# Fitting a nanobody to a cytochrome c domain

How does a binder grip a surface where small side chains and backbone groups lie among hydrophobic patches and arginines? This helix-and-loop site on a cytochrome c domain-containing protein from Burkholderiales poses that problem. All structures and outcomes here are computed from predicted interfaces, not measured.

Target sequence: MKHALLSLSWLPMLLLAACHDAPPPPPGDLDVARAETLRPADAQLAAKYERACLSCHGVRSAAPLTGFAPAWKPRLAQGAEVLLTHAREGFNGMPAKGLCSDCTDDDLRGLIAFMSGPTP

Starting nanobody: DVQLQESGGGSVQAGGSLTLSCTASGLDGIVVFSGWYRQAPGKERELIATIFFGDGTYYKDSVQGRFIITRDNTGDNTKSTVTLQMNRLKPEDTAVYYCNTNQLGKRRLTWGQGTRVTVSS

Computed backbone of the complex, before any changes:
């Protein structure tokens, strides 16, 4: 008499190491030093940047560093309107408008373009 | 002038817990963030946790779920205390831990002098 043994498939517990994009490298000292010097060319926009954005985006922090493309690439991939909405309304620890109460949407677009642009 | 003082470092066995504190004094504006970095021997200083204005947080993946950053929101407007609760510590967590902070409109970060954490297996 044959006993059919149901083979339990010993599926090794596949840790699904899903292939996913590596996290961006952190900024180095040179990236931070460069960010500390970058300013929008327009003087009024530069004043808004210094007052409201620089203290997070122009120094070491968890915020994406100004002029540091690896931090901005995944954000830019979300699209310009998403970035504007996040900046206007606040997102993931960024307060609404970065506490720039007098920034218009056009100011925010210009600030995002400045901070997310490639290094000169 | 803003001054930072870290405390709470020490030696602990793997699996243990420590609480670090960072007290800022001399504040004269809105604190936009405070953060914790660490530097292991022979390695670069790395960001591990941040608390933002409005209490949003960031954690490095290697500490997510084990470390908790909080801020004391009571008391004197010229002072602030930020804590880092470190649970389920591993030998890899051995480092000097530094806090930093920045206020709205300031161009230079304020850093503490560091507190040493040693985790033995």
């Amino acid at each position: 008499m044959k006993h059919a043994l149901l083979s339990l498939s010993w599926l090794p517990m596949l840790l699904l190491a899903a292939c996913h994009d590596a996290p961006p490298p952190p900024p180095g000292d040179l990236d931070v030093a460069r960010a500390e010097t970058l300013r929008p060319a327009d003087a009024q926009l530069a004043a808004k940047y210094e007052r409201a954005c620089l203290s997070c985006h122009g120094v070491r922090s968890a915020a994406p560093l100004t002029g540091f493309a690896p931090a901005w690439k995944p954000r830019l991939a979300q699209g310009a309107e998403v970035l504007l909405t996040h900046a206007r309304e606040g997102f993931n620890g960024m307060p609404a408008k970065g506490l720039c109460s007098d920034c218009t949407d056009d100011d925010l677009r210009g600030l995002i373009a400045f901070m997310s642009g490639p290094t000169p | 002038d803003v001054q930072l003082q870290e405390s709470g470092g020490g030696s602990v066995q793997a699996g243990g817990s420590l609480t670090l504190s960072c007290t800022a004094s001399g504040l004269d504006g809105i604190v936009v963030f405070s953060g914790w970095y660490r530097q292991a021997p022979g390695k670069e200083r790395e960001l591990i946790a941040t608390i933002f204005f409005g209490d949003g947080t960031y954690y490095k993946d290697s500490v997510q779920g084990r470390f908790i950053i909080t801020r004391d929101n009571t008391g004197d407007n010229t002072k602030s205390t930020v804590t880092l609760q470190m649970n389920r510590l591993k030998p890899e967590d051995t480092a000097v831990y530094y806090c930093n902070t920045n206020q709205l409109g300031k161009r230079r970060l304020t850093w503490g002098q560091g507190t040493r954490v040693t985790v033995s297996s």

Numbering is sequential along each chain, not by an antibody scheme. Each step makes substitutions in the parent, the best nanobody so far, and is compared with it.

## Arginine 107 to leucine

What does leucine do at CDR3 position 107? The calculation is essentially indifferent, so the parent stays. Arg107 rests against target Leu54, near the like-charged Arg39. Leucine removes that charge and touches target Glu36, Leu54 and Val59, but binder Val32 loses target Ser55. The gains and losses may cancel.

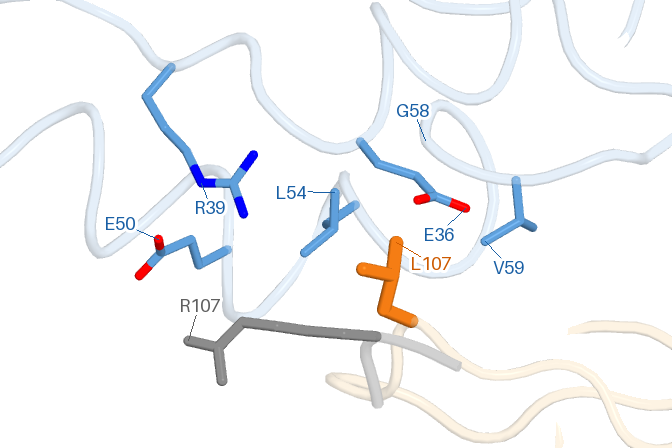
Arginine 107 to leucine, with the old side chain gray, the new one orange, and target residues including Arg39, Leu54 and Val59 blue. In every panel, a dashed line is a polar contact in that particular model; only those that persist from model to model count as bonds in the text.

## Asparagine 100 to tryptophan, glutamine 103 to tyrosine

How do Trp100 and Tyr103 fare together in CDR3? The calculation strongly disfavors them. The original amides only graze target Arg60 and Ser55, respectively, and with the rings the nanobody cannot be placed reliably. Bulk may be responsible, though this step cannot separate the substitutions.

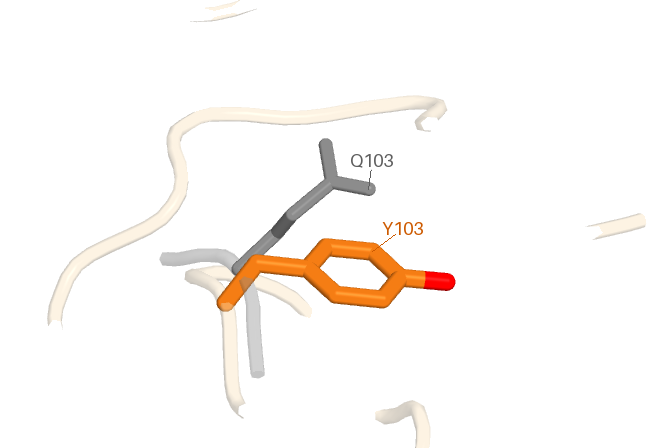
Glutamine 103 to tyrosine, overlaid on the parent's pose, with no target residue near enough to draw.

## Phenylalanine 52 to serine, tyrosine 58 to methionine

What if CDR2 carries Ser52 and Met58? This pair is heavily disfavored. Both original rings lie against target Ala62, and binder Phe52 also reaches target Gly93. No dependable pose emerges without them, suggesting that at least one supplies important packing.

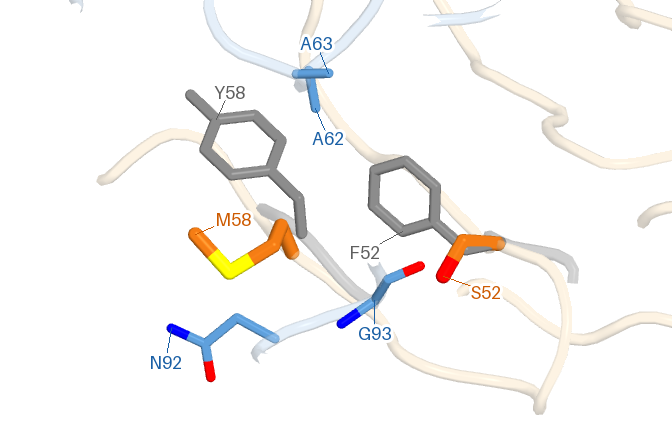
Phenylalanine 52 to serine and tyrosine 58 to methionine, overlaid on the parent's pose near target Ala62, Asn92 and Gly93.

## Valine 32 to methionine, tyrosine 58 to glutamate

What follows from Met32 in CDR1 and Glu58 in CDR2? The calculation favors the pair, and both enter the parent. Val32 touches target Ser55 and Cys56, whereas methionine spans Cys56, Pro95 and Leu99. Binder Ile30 also gains target Leu99. Glu58 gives up tyrosine's packing and merely brushes target Ala62 and Asn92.

A long, flexible, nonpolar side chain plausibly suits the proline and leucine patch, although neither substitution is tested alone.

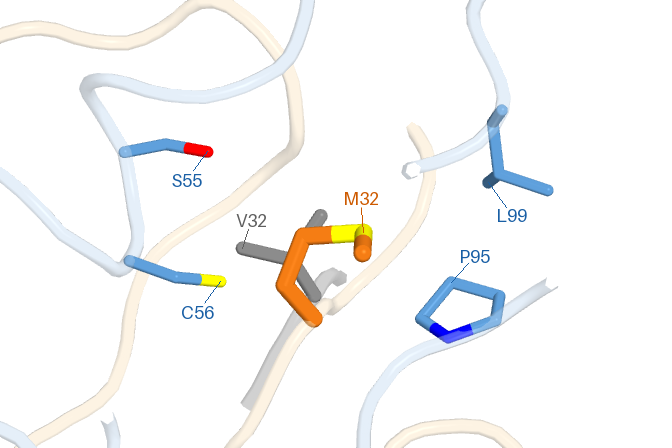
Valine 32 to methionine beside target Ser55, Cys56, Pro95 and Leu99.

## Phenylalanine 52 to histidine

How does histidine compare at CDR2 position 52? It is strongly disfavored. Phenylalanine covers target Ala62 and Gly93, while the histidine variant has no trustworthy pose. A smaller, more polar ring probably makes a poorer cover for these small residues.

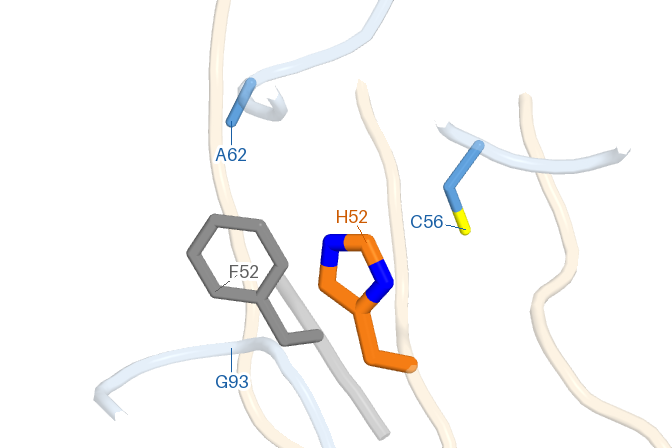
Phenylalanine 52 to histidine near target Cys56, Ala62 and Gly93.

## Asparagine 100 to tryptophan

What does Trp100 do by itself? The calculation disfavors it by a wide margin. Asn100 scarcely meets target Arg60, while tryptophan packs against Ser61. Binder Tyr37 gains target Arg60, and binder Arg108 forms a salt bridge with target Glu36.

However, binder Phe33 loses target Val59 and Ser61, and binder Leu109 loses target Arg60. The large ring appears to displace packing worth more than it adds.

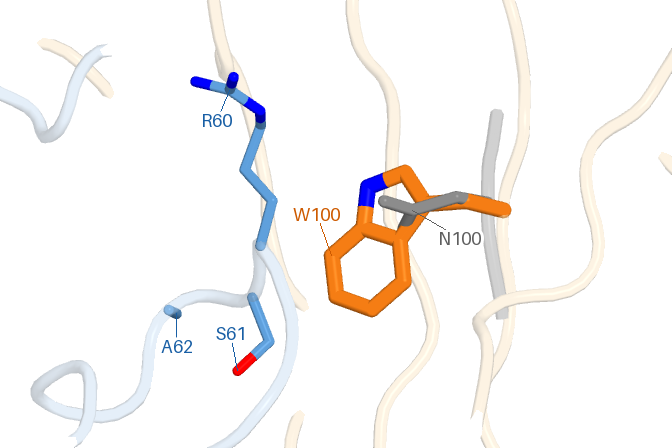
Asparagine 100 to tryptophan beside target Arg60, Ser61 and Ala62.

## Leucine 104 to tyrosine

How does tyrosine compare at CDR3 position 104? It is favored by the calculation and joins the parent. Tyrosine keeps leucine's contacts with target Ala52 and Leu99, adds Arg51, and hydrogen-bonds to the Leu99 backbone. A ring with a polar tip seems suited to a spot offering both nonpolar surface and an accessible peptide group.

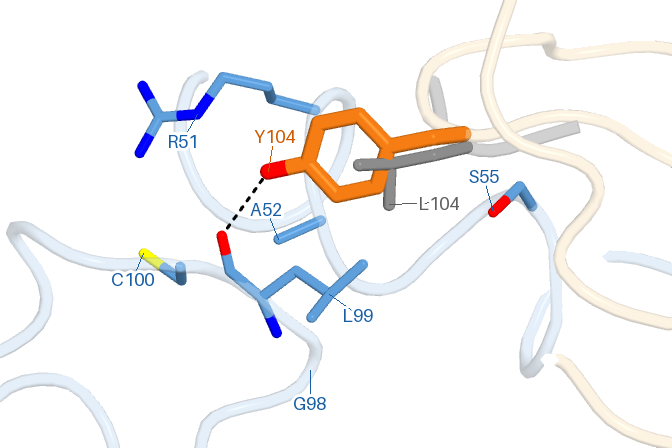
Leucine 104 to tyrosine near target Arg51, Ala52 and Leu99.

## Phenylalanine 52 to tryptophan, lysine 106 to arginine

What happens with Trp52 in CDR2 and Arg106 in CDR3? The calculation disfavors the combination. Tryptophan retains target Ala62 and Gly93 and adds Ala63. Lysine skims target Leu54 and Ser55, and arginine only Ser55.

Binder Tyr37 gains a hydrogen bond to the target's Arg60 backbone, and binder Leu47 meets target Ser61. Yet binder Asn102 loses its packing against target Ser55, and binder Glu44 approaches the like-charged target Asp29. These shifts may outweigh the gains, with neither substitution individually implicated.

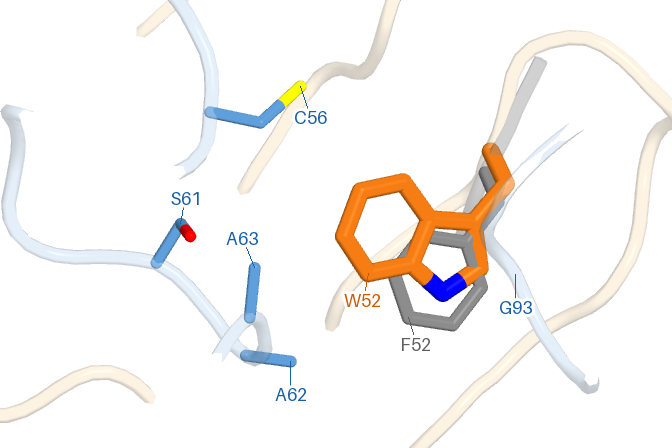
Phenylalanine 52 to tryptophan near target Ala62, Ala63 and Gly93.

## Phenylalanine 52 to proline

What about proline at position 52? It is sharply disfavored. The ring that covers target Ala62 and Gly93 is gone, and the binding geometry becomes uncertain. Proline has little reach and may also distort the CDR2 backbone.

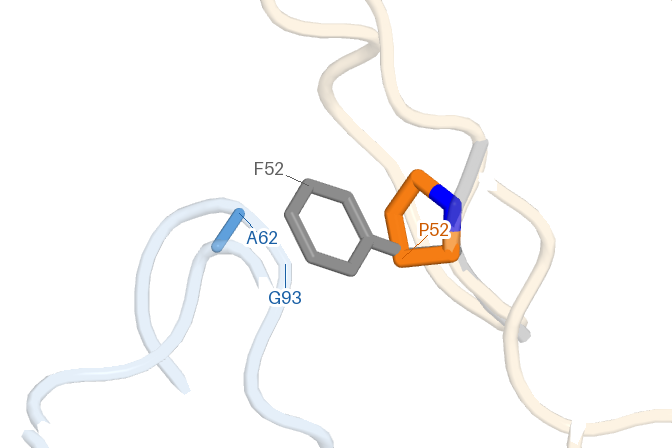
Phenylalanine 52 to proline, overlaid on the parent's pose beside target Ala62 and Gly93.

## Tyrosine 104 to proline, glycine 105 to histidine

How does CDR3 respond to Pro104 and His105? Together they are strongly disfavored. In the parent, Tyr104 engages target Arg51, Ala52 and Leu99, while Gly105 makes a backbone-to-backbone hydrogen bond with target Arg51. The variant finds no reliable placement, which could reflect the missing ring, an altered loop shape or both.

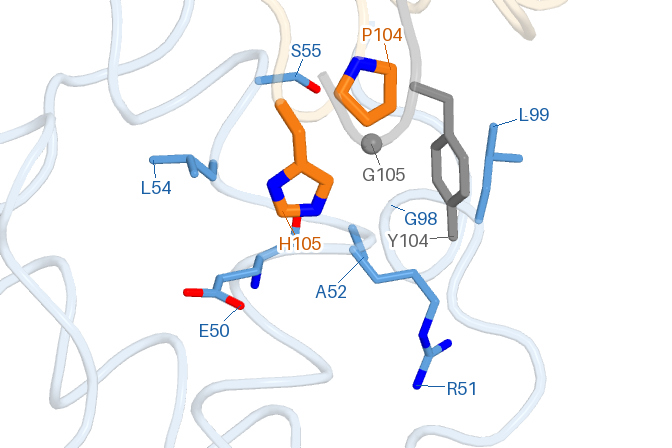
Tyrosine 104 to proline and glycine 105 to histidine near target Arg51, Ala52 and Leu99.

## Phenylalanine 33 to tryptophan, tyrosine 104 to phenylalanine

What comes of Trp33 in CDR1 with Phe104 in CDR3? The calculation heavily disfavors these exchanges. The parent's Phe33 sits against target Cys56, Val59 and Ser61, and its Tyr104 bonds to the target's Leu99 backbone. Enlarging one ring and removing the other's hydroxyl leaves the pose unresolved, and either change could contribute.

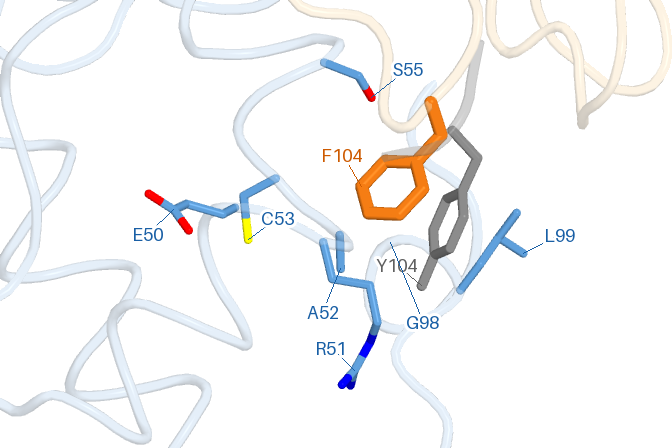
Tyrosine 104 to phenylalanine, overlaid on the parent's pose near target Arg51, Ala52 and Leu99.

## Phenylalanine 33 to histidine

How does histidine fare at CDR1 position 33? It is strongly disfavored. Histidine keeps target Cys56 but loses Val59 and Ser61, and binder Leu109 parts from target Val59 and Arg60. Binder Tyr37 gains packing and a backbone hydrogen bond at target Arg60, while binder Glu44 nears target Asp29, another negative charge. The polar ring seems unable to replace phenylalanine's hydrophobic fit.

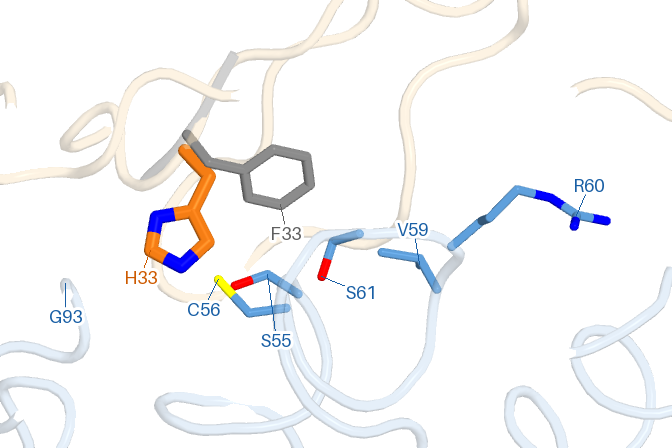
Phenylalanine 33 to histidine near target Cys56, Val59 and Ser61.

## Phenylalanine 33 to tryptophan

What does Trp33 do alone? The calculation greatly disfavors it. Tryptophan holds target Cys56 and Ser61 but drops Val59. Binder Met32 loses target Cys56, binder Leu109 loses target Arg60, and binder Tyr37 and Glu44 shift as they do with His33.

With both smaller and larger rings disfavored, phenylalanine's shape probably matters. Trp33 could also account for the earlier paired result, leaving the effect of Phe104 unknown.

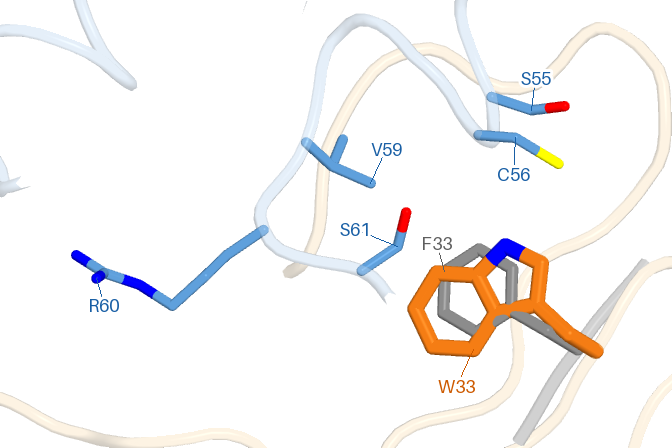
Phenylalanine 33 to tryptophan near target Cys56, Val59 and Ser61.

## Leucine 109 to alanine

What does alanine do at CDR3 position 109? The calculation favors it, and it is carried forward. Leucine touches target Val59 and Arg60, while alanine keeps only Val59. Meanwhile, binder Tyr37 and Asn100 gain hydrogen bonds to the target backbone at Ser61 and Arg60, respectively. Trimming the side chain may let this target loop settle against its polar partners.

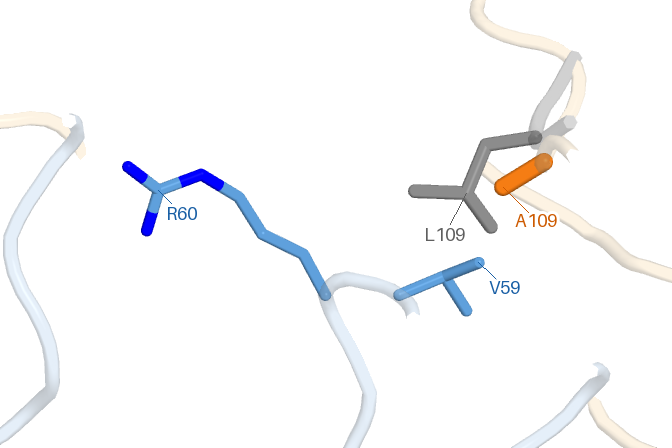
Leucine 109 to alanine beside target Val59 and Arg60.

## Glutamine 103 to leucine, arginine 108 to glutamate

What if CDR3 carries Leu103 and Glu108? The pair is strongly disfavored. Position 103 grazes target Ser55 before and after, position 108 loses its faint contact with target Val59, and binder Tyr37 gains packing against target Arg60. These small contact changes do not explain the result.

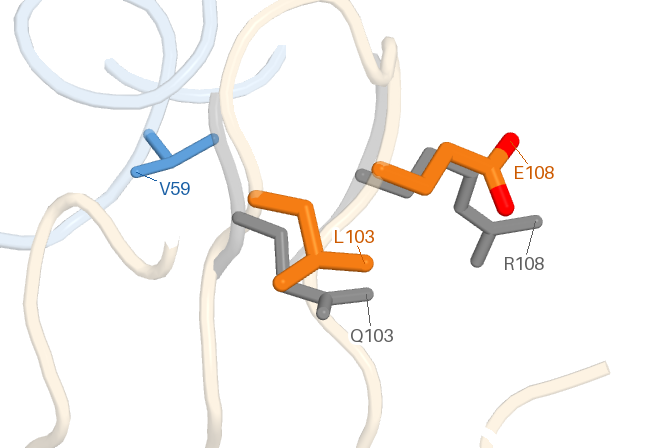
Glutamine 103 to leucine and arginine 108 to glutamate, with target Val59.

## Phenylalanine 52 to leucine

How does leucine compare at position 52? The calculation disfavors it by a large margin. Leucine retains target Gly93 but loses Ala62, which binder Leu47 also releases. Binder Asn100 loses its hydrogen bond to target Arg60, and binder Tyr37 switches from the target's Ser61 backbone to that of Arg60. Binder Glu44 picks up target Gly28 and the Asp29 backbone. Hydrophobicity alone appears insufficient without phenylalanine's flat face.

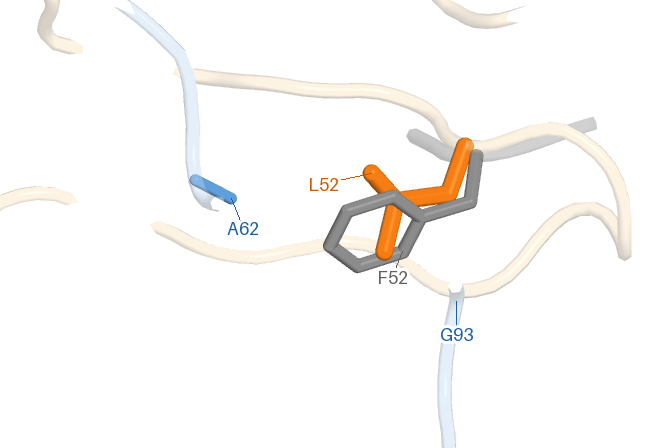
Phenylalanine 52 to leucine beside target Ala62 and Gly93.

## Tyrosine 104 to tryptophan

What happens with tryptophan at position 104? It is heavily disfavored. Tyrosine fits against target Arg51, Ala52 and Leu99 and bonds to the backbone there, whereas tryptophan yields no convincing pose. The indole may be too broad, and it cannot place a hydrogen-bond donor where tyrosine does.

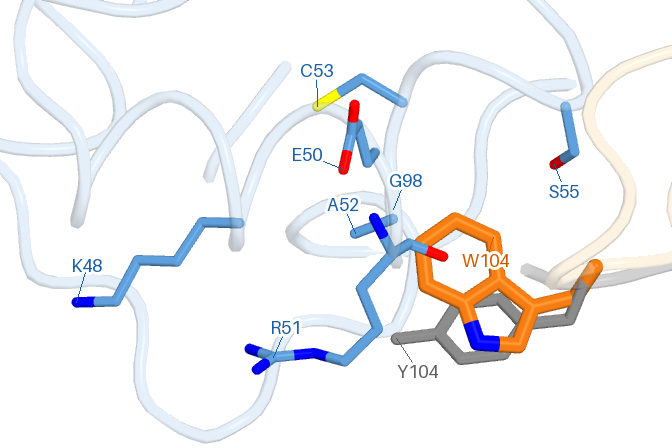
Tyrosine 104 to tryptophan, overlaid on the parent's pose near target Arg51, Ala52 and Gly98.

## What this target wants from a binder

The best design combines valine 32 to methionine, tyrosine 58 to glutamate, leucine 104 to tyrosine and leucine 109 to alanine. The calculation strongly favors it over the start, and its interface is predicted with confidence.

Final sequence: DVQLQESGGGSVQAGGSLTLSCTASGLDGIVMFSGWYRQAPGKERELIATIFFGDGTEYKDSVQGRFIITRDNTGDNTKSTVTLQMNRLKPEDTAVYYCNTNQYGKRRATWGQGTRVTVSS

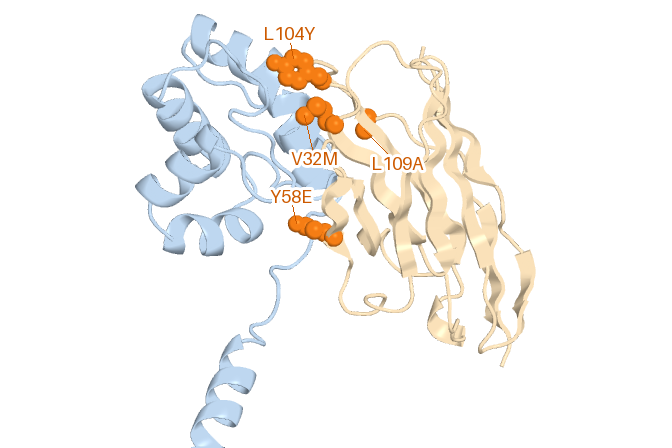
The final complex, with the target pale blue, the binder pale orange, and side chains that differ from the start as orange spheres.

The predictions favor closely fitted rings on the binder: Phe33 against target Cys56, Val59 and Ser61, Phe52 over target Ala62 and Gly93, and Tyr104 against target Arg51, Ala52 and Leu99. They also favor flexible, nonpolar Met32 by target Pro95 and Leu99, at least when paired with binder Glu58.

Around that packing, the favored model has binder Tyr37, Asn100, Asn102, Tyr104 and Gly105 hydrogen-bonding to the target backbone, with a small side chain at binder position 109.

The predictions argue against replacing either phenylalanine, placing tryptophan at binder position 100 or 104, or introducing Pro104 with His105 or Leu103 with Glu108. At this site, they tend to favor a close fit and access to the target backbone over added bulk.